Designing a nanobody against ribosomal protein uS17

Our target is the bacterial small ribosomal subunit protein uS17: MAKRHRKELIGVVLSDKMNKSAVVQVSRLVQHPIYKKVMKEQKKYVAHDEKNAARMGDKVRIRETRPISKTKRWRIVQVLSGNA

Our starting nanobody, numbered sequentially along its chain, is: EVQLVESGGGVVQPGGSLRLSCAASGFTLSSTNMYWYRQAAGIERELIASINIYGNTNYVDSVKGRFTISRDNSENTMYLQMNSLRAEDTGLYYCAKRRPVGEPIPVDDYERIFVWGQGTLVTVSS

All the structures and binding outcomes here are computer predictions, not measurements.

1. We put serine in place of the nanobody's Pro104 and aspartate in place of Val107, both in CDR3, its third binding loop. The modelled interaction gets much weaker than with the starting nanobody, our reference. There, Pro104 rests on target Leu80, while Val107 nestles among target Ala53, Ile76, Val77 and Gln78, sharing a backbone hydrogen bond with Val77. The edited nanobody cannot be placed reliably, plausibly because a charge is costly in that largely nonpolar patch.

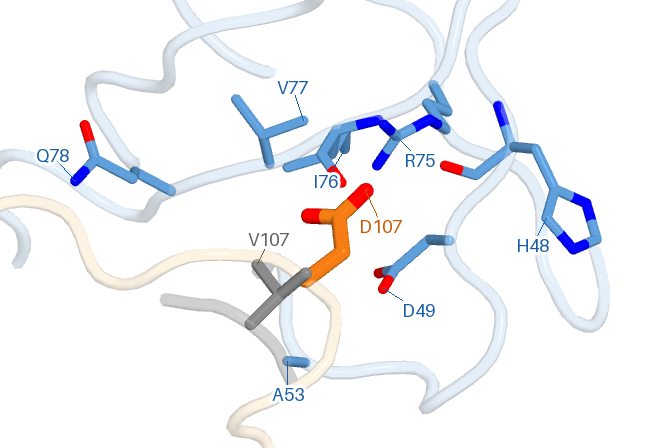
Aspartate in place of Val107, overlaid on the reference pose near target Ala53, Ile76 and Val77, with the old side chain gray, the new one orange and target residues blue. Dashes in these pictures mark polar contacts in a single prediction; the text follows the consensus of the predictions, so the two can differ.

2. Next come glycine in place of Pro100 and tyrosine in place of Val107, again in CDR3. This design comes out behind in the prediction. Pro100 normally lies against target Ala84, but there is now no trustworthy pose to inspect. Glycine may loosen the loop, and tyrosine may be too large for valine's niche.

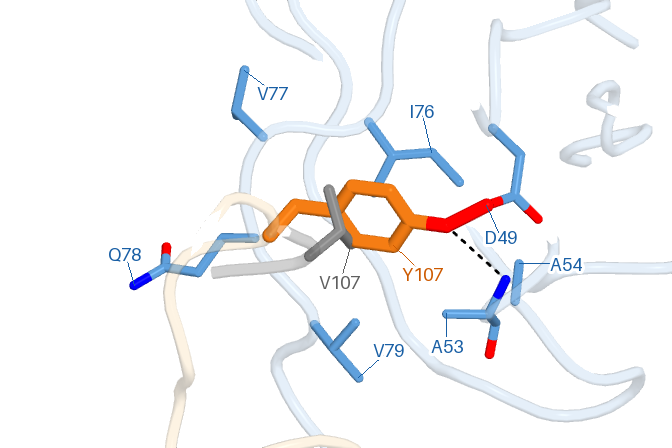
Tyrosine in place of Val107, beside target Ala53, Ile76, Val77 and Val79.

3. With alanine in place of Glu103 and tyrosine in place of Ile113 in CDR3, the modelled interaction gets weaker. Position 103 only grazes target Val79 and Leu80, before and after. Tyr113 keeps isoleucine's contact with target Ala53, and also leans on target Val79 and hydrogen-bonds to its backbone. Those additions look helpful, so the contacts do not explain the result.

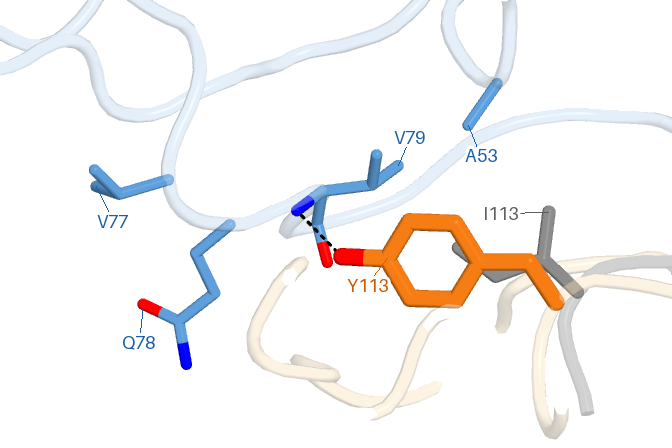
Tyrosine in place of Ile113, with target Ala53, Val77, Gln78 and Val79.

4. Now CDR3 takes valine in place of Pro104 and asparagine in place of Ile105. The prediction puts this design far behind. In the reference, Pro104 touches target Leu80, and the backbone of Ile105 hydrogen-bonds to that of Val79, in a target strand. No dependable pose emerges after the edits. Asparagine favors an extended backbone less than isoleucine does, which could undermine the pairing.

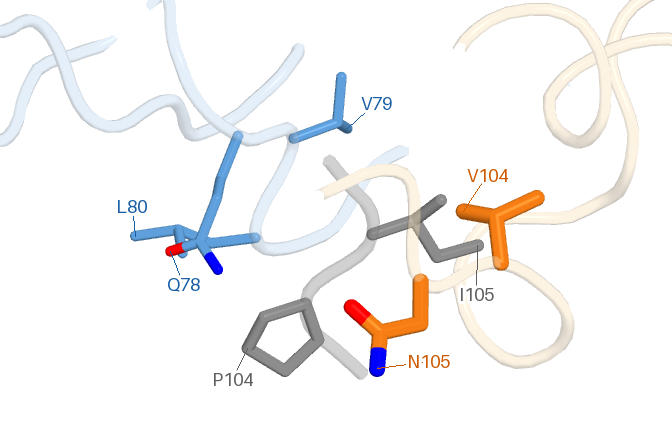
Valine in place of Pro104 and asparagine in place of Ile105, overlaid on the reference pose beside target Gln78, Val79 and Leu80.

5. Consider isoleucine in place of Val101 and threonine in place of Glu103, in the same loop. The modelled interaction gets stronger, and this design becomes the reference. Like valine, Ile101 sits against target Val79 and Ser81 and makes a backbone hydrogen bond with target Gly82. Thr103 still only skims target Val79 and Leu80. Nanobody Arg98 now lies near the like charge of target Arg55, hardly an advantage, so the contacts offer no clear explanation. Isoleucine might fill its space better, or threonine might steady the extended loop.

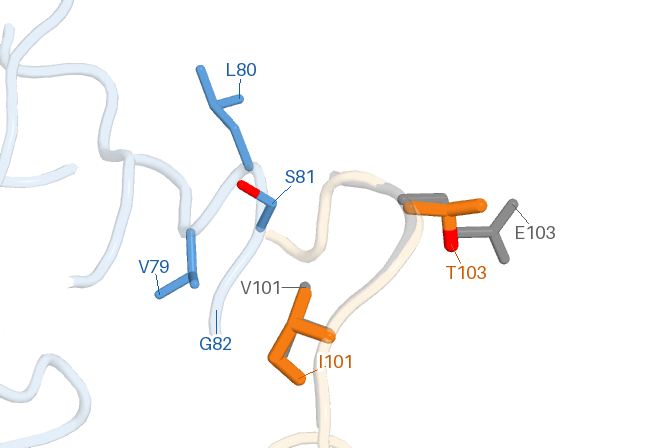
Isoleucine in place of Val101 and threonine in place of Glu103, alongside target Val79 through Gly82.

6. We add phenylalanine in place of Pro100 and valine in place of Ile105 in CDR3. The design comes out ahead in the prediction, and both edits join the reference. Val105 preserves the backbone bond to target Val79. Phe100 merely brushes target Gly82, Asn83 and Ala84, whereas proline rested on Ala84. Nanobody Arg98 now takes up contact with Ala84, giving up a hydrogen bond to the Asn83 backbone, and framework Tyr37 gains one to the backbone of target Asn52. The benefit may therefore be indirect, and we cannot assign it to either edit.

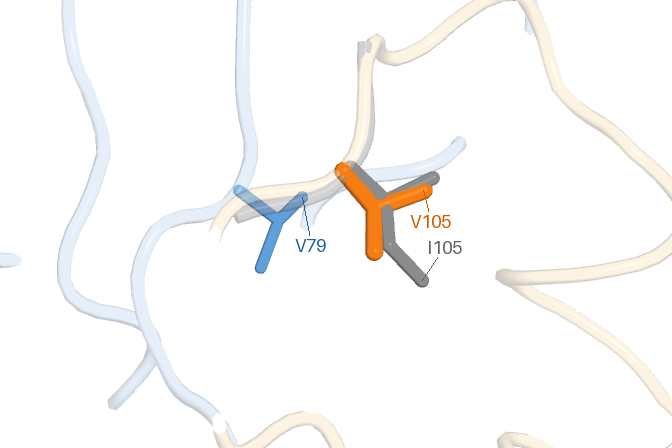
Valine in place of Ile105, next to target Val79.

7. Here CDR3 carries serine in place of Val105 and methionine in place of Pro106. The modelled interaction becomes much weaker. Val105 pairs with target Val79 in the reference, while Pro106 lightly touches target Val77 and Gln78; their replacements have no reliable placement. Removing both a strand-favoring valine and a rigid proline may leave this segment too flexible.

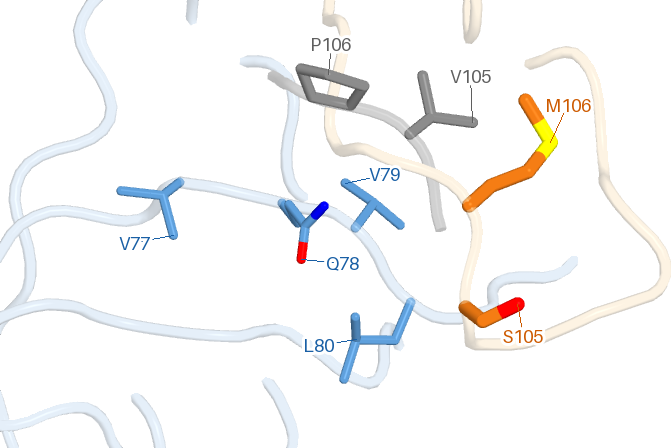
Serine in place of Val105 and methionine in place of Pro106, overlaid on the reference pose along target Val77 through Leu80.

8. Proline in place of Phe100, together with proline in place of Glu111 in CDR3, comes out behind in the prediction. Pro100 regains target Ala84, and the earlier rearrangement reverses: nanobody Arg98 trades Ala84 for the target's Asn83 backbone, and nanobody Tyr37 loses its bond to target Asn52. Nanobody Phe114 also leaves target Arg55. This points toward position 100, since neither residue at 111 holds a steady target contact, although proline there could distort the loop.

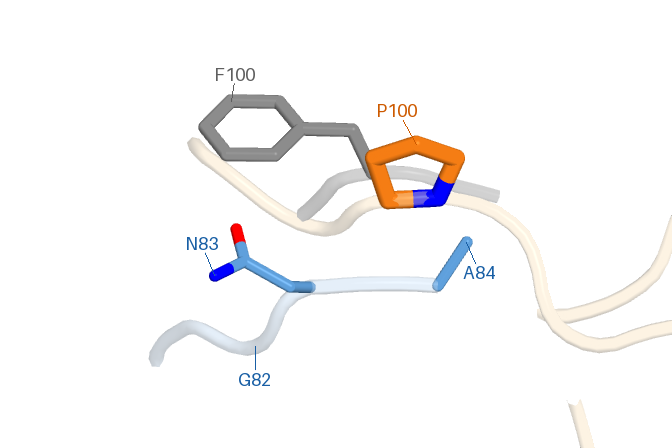
Proline in place of Phe100, near target Gly82, Asn83 and Ala84.

9. At the beginning of CDR3, we put isoleucine in place of Lys97 and tryptophan in place of Arg99. This design falls far behind in the prediction. Both original residues only graze the target's tail, Lys97 at Ala84 and Arg99 from Gly82 to Ala84, so their contacts hardly explain why the pose becomes uncertain. Two large hydrophobic replacements for charged residues may change how the loop folds.

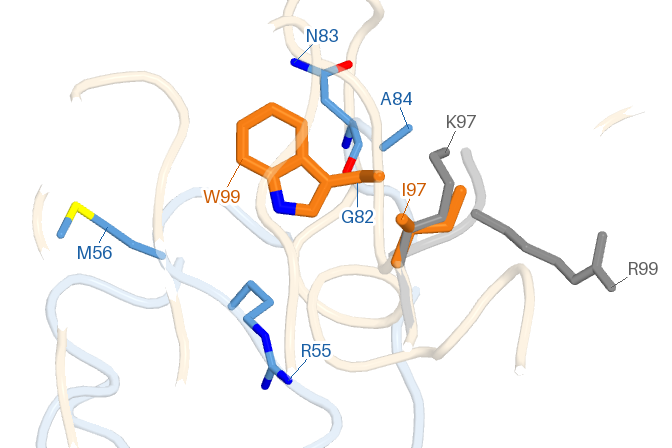
Isoleucine in place of Lys97 and tryptophan in place of Arg99, overlaid on the reference pose near target Arg55 and Gly82 through Ala84.

10. With valine in place of Ile101 and tryptophan in place of Thr103 in CDR3, the modelled interaction is much weaker. The reference holds Ile101 against target Val79 and Ser81, with Thr103 at the fringe, but this design finds no convincing pose. Valine at 101 was compatible with the starting interface, so suspicion falls on tryptophan, whose bulk may disturb the loop.

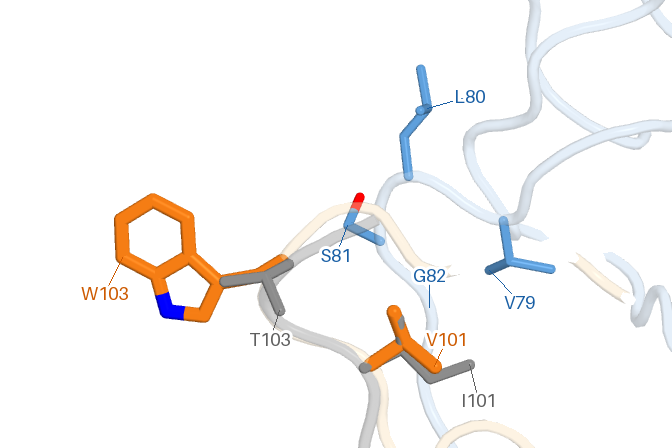
Valine in place of Ile101 and tryptophan in place of Thr103, with target Val79 through Gly82.

11. The next CDR3 pair is leucine in place of Ile101 and tryptophan in place of Val105. It comes out far behind in the prediction. The original residues make backbone bonds to target Gly82 and Val79, respectively, and we cannot tell where their replacements sit. Both edits remove beta branching, the fork next to the backbone that favors extended chains. Hydrophobic character alone seems insufficient.

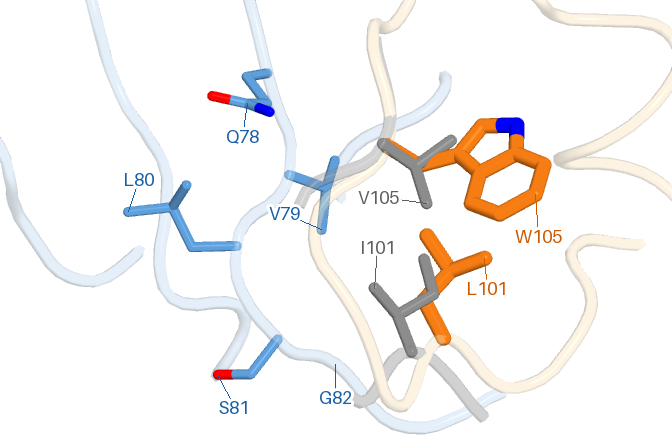
Leucine in place of Ile101 and tryptophan in place of Val105, beside target Gln78 through Gly82.

12. We turn to valine in place of Thr32 in CDR1 and histidine in place of Arg98 in CDR3. The modelled interaction weakens sharply, leaving no credible pose. Thr32 scarcely reaches target Ala84. Arg98, however, lies against target Arg55 and Ala84, hydrogen-bonds to the target's Ala53 backbone and forms a salt bridge with target Asp58. Histidine, shorter and mostly neutral, probably cannot do those jobs, though its effect is not isolated.

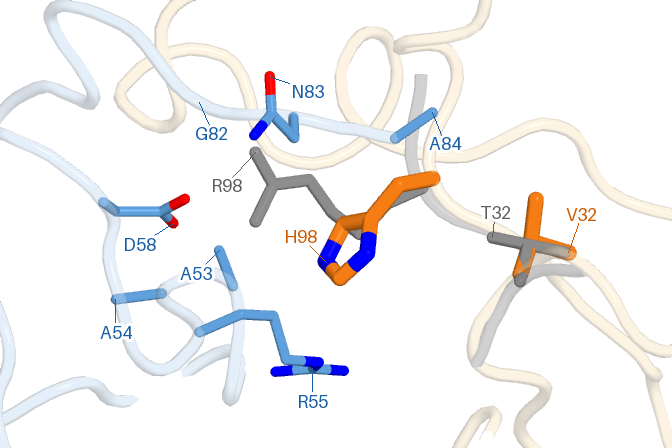
Histidine in place of Arg98 and valine in place of Thr32, overlaid on the reference pose near target Ala53, Arg55, Asp58 and Ala84.

13. Now take aspartate in place of Asn58 in CDR2 and isoleucine in place of Tyr110 in CDR3. The prediction puts this design ahead, making it the reference. Where asparagine brushed target Lys17, the nanobody's Asp58 rests on target Met18, as does framework Val60. Ile110 keeps tyrosine's contact with target Lys51, which gains a hydrogen bond with the backbone of nanobody Asp108. These gains apparently outweigh the contacts lost between nanobody Val107 and target Gln78, and between nanobody Ile113 and target Ala53. The smaller isoleucine may let the loop settle around Lys51.

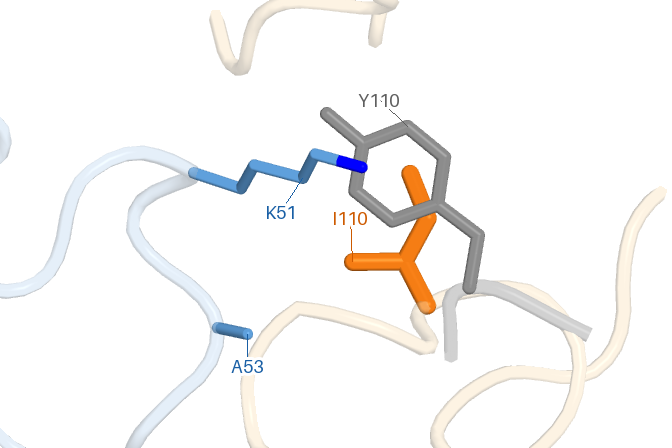
Isoleucine in place of Tyr110, with target Lys51 and Ala53.

14. With histidine in place of Ile101 and serine in place of Val105 in CDR3, the modelled interaction gets much weaker. The reference's backbone bonds to target Gly82 and Val79 give way to an uncertain pose. Polar, less strand-favoring residues may weaken that pairing and sacrifice the packing of Ile101 against target Val79 and Ser81.

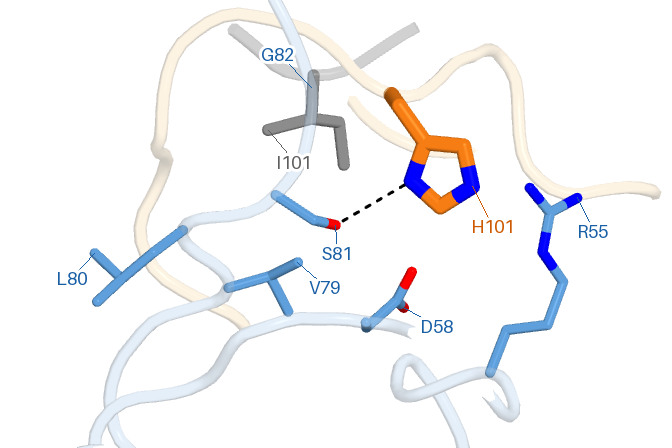
Histidine in place of Ile101, near target Arg55, Asp58 and Val79 through Gly82.

15. We combine histidine in place of Tyr59 in CDR2 with valine in place of Pro104 in CDR3. The design comes out about level in the prediction, and the reference stays. Either residue at 59 only skims target Met18. Val104 keeps the contact with target Leu80 and adds Gln78, without evident benefit. Its tolerance here suggests that asparagine at 105 was the larger problem in design 4.

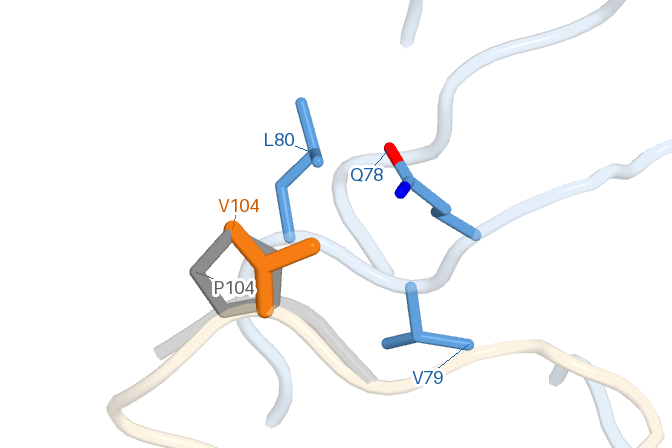
Valine in place of Pro104, beside target Gln78, Val79 and Leu80.

16. Lysine in place of Gly102 and tyrosine in place of Ile110, both in CDR3, make the modelled interaction weaker. Position 102 still just brushes target Leu80, and Tyr110 still meets target Lys51. Nanobody Phe100 and Val107 pick up target Asn83 and Gln78, but nanobody Tyr37 and Asp108 lose their hydrogen bonds to target Asn52 and Lys51, and nanobody Phe114 leaves target Ala53. The Asp108 bond thus comes and goes with Ile110, although replacing flexible glycine could also contribute to the outcome.

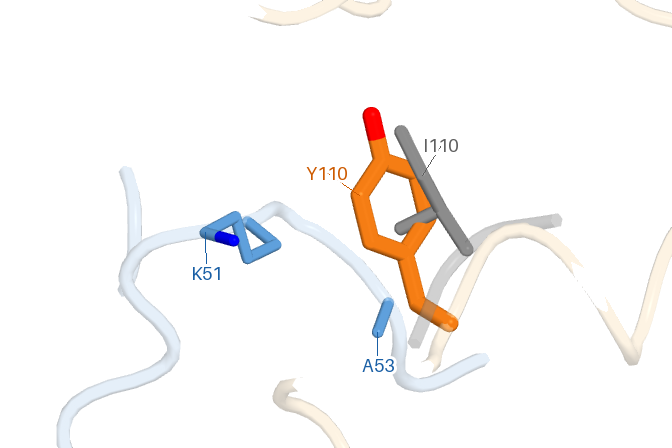
Tyrosine in place of Ile110, with target Lys51 and Ala53.

The best overall is design 13, far ahead of the start in the prediction and with a confidently modelled interface. It carries the new residues Asp58, Phe100, Ile101, Thr103, Val105 and Ile110: EVQLVESGGGVVQPGGSLRLSCAASGFTLSSTNMYWYRQAAGIERELIASINIYGNTDYVDSVKGRFTISRDNSENTMYLQMNSLRAEDTGLYYCAKRRFIGTPVPVDDIERIFVWGQGTLVTVSS

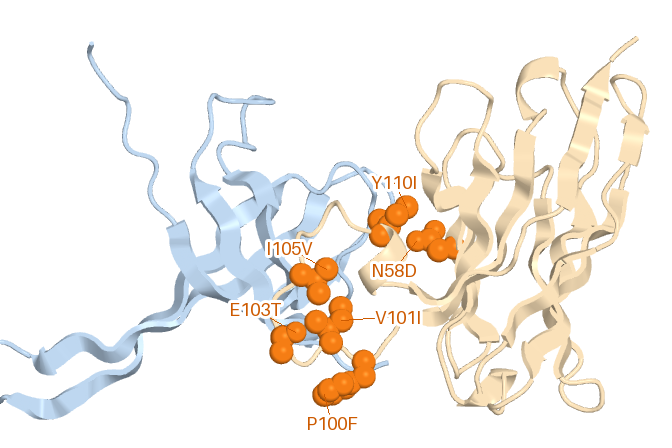
The whole final complex, with the target pale blue, the nanobody pale orange and side chains that differ from the start as orange spheres.

So what does this target want? The predictions favor a CDR3 whose backbone at 101, 105 and 107 pairs with target Gly82, Val79 and Val77. Beta-branched, nonpolar side chains appear to suit all three positions. They also favor keeping nanobody Arg98 opposite target Asp58, Glu44 opposite target Lys51, and the aromatic Tyr35, Tyr37 and Phe114 around target Arg55, although of these only Arg98 was edited. Nanobody Leu47, Asp58 and Val60 cover target Met18, and either proline or valine at 104 covers target Leu80. Phenylalanine at 100, threonine at 103 and isoleucine at 110 accompany predicted gains.

Because the edits come in pairs, individual preferences remain inferences. With that caution, the predictions favor avoiding charged, polar or bulky aromatic residues at nanobody positions 101, 105 and 107, large hydrophobic ones at 97, 99 and 103, and the loss of arginine at 98.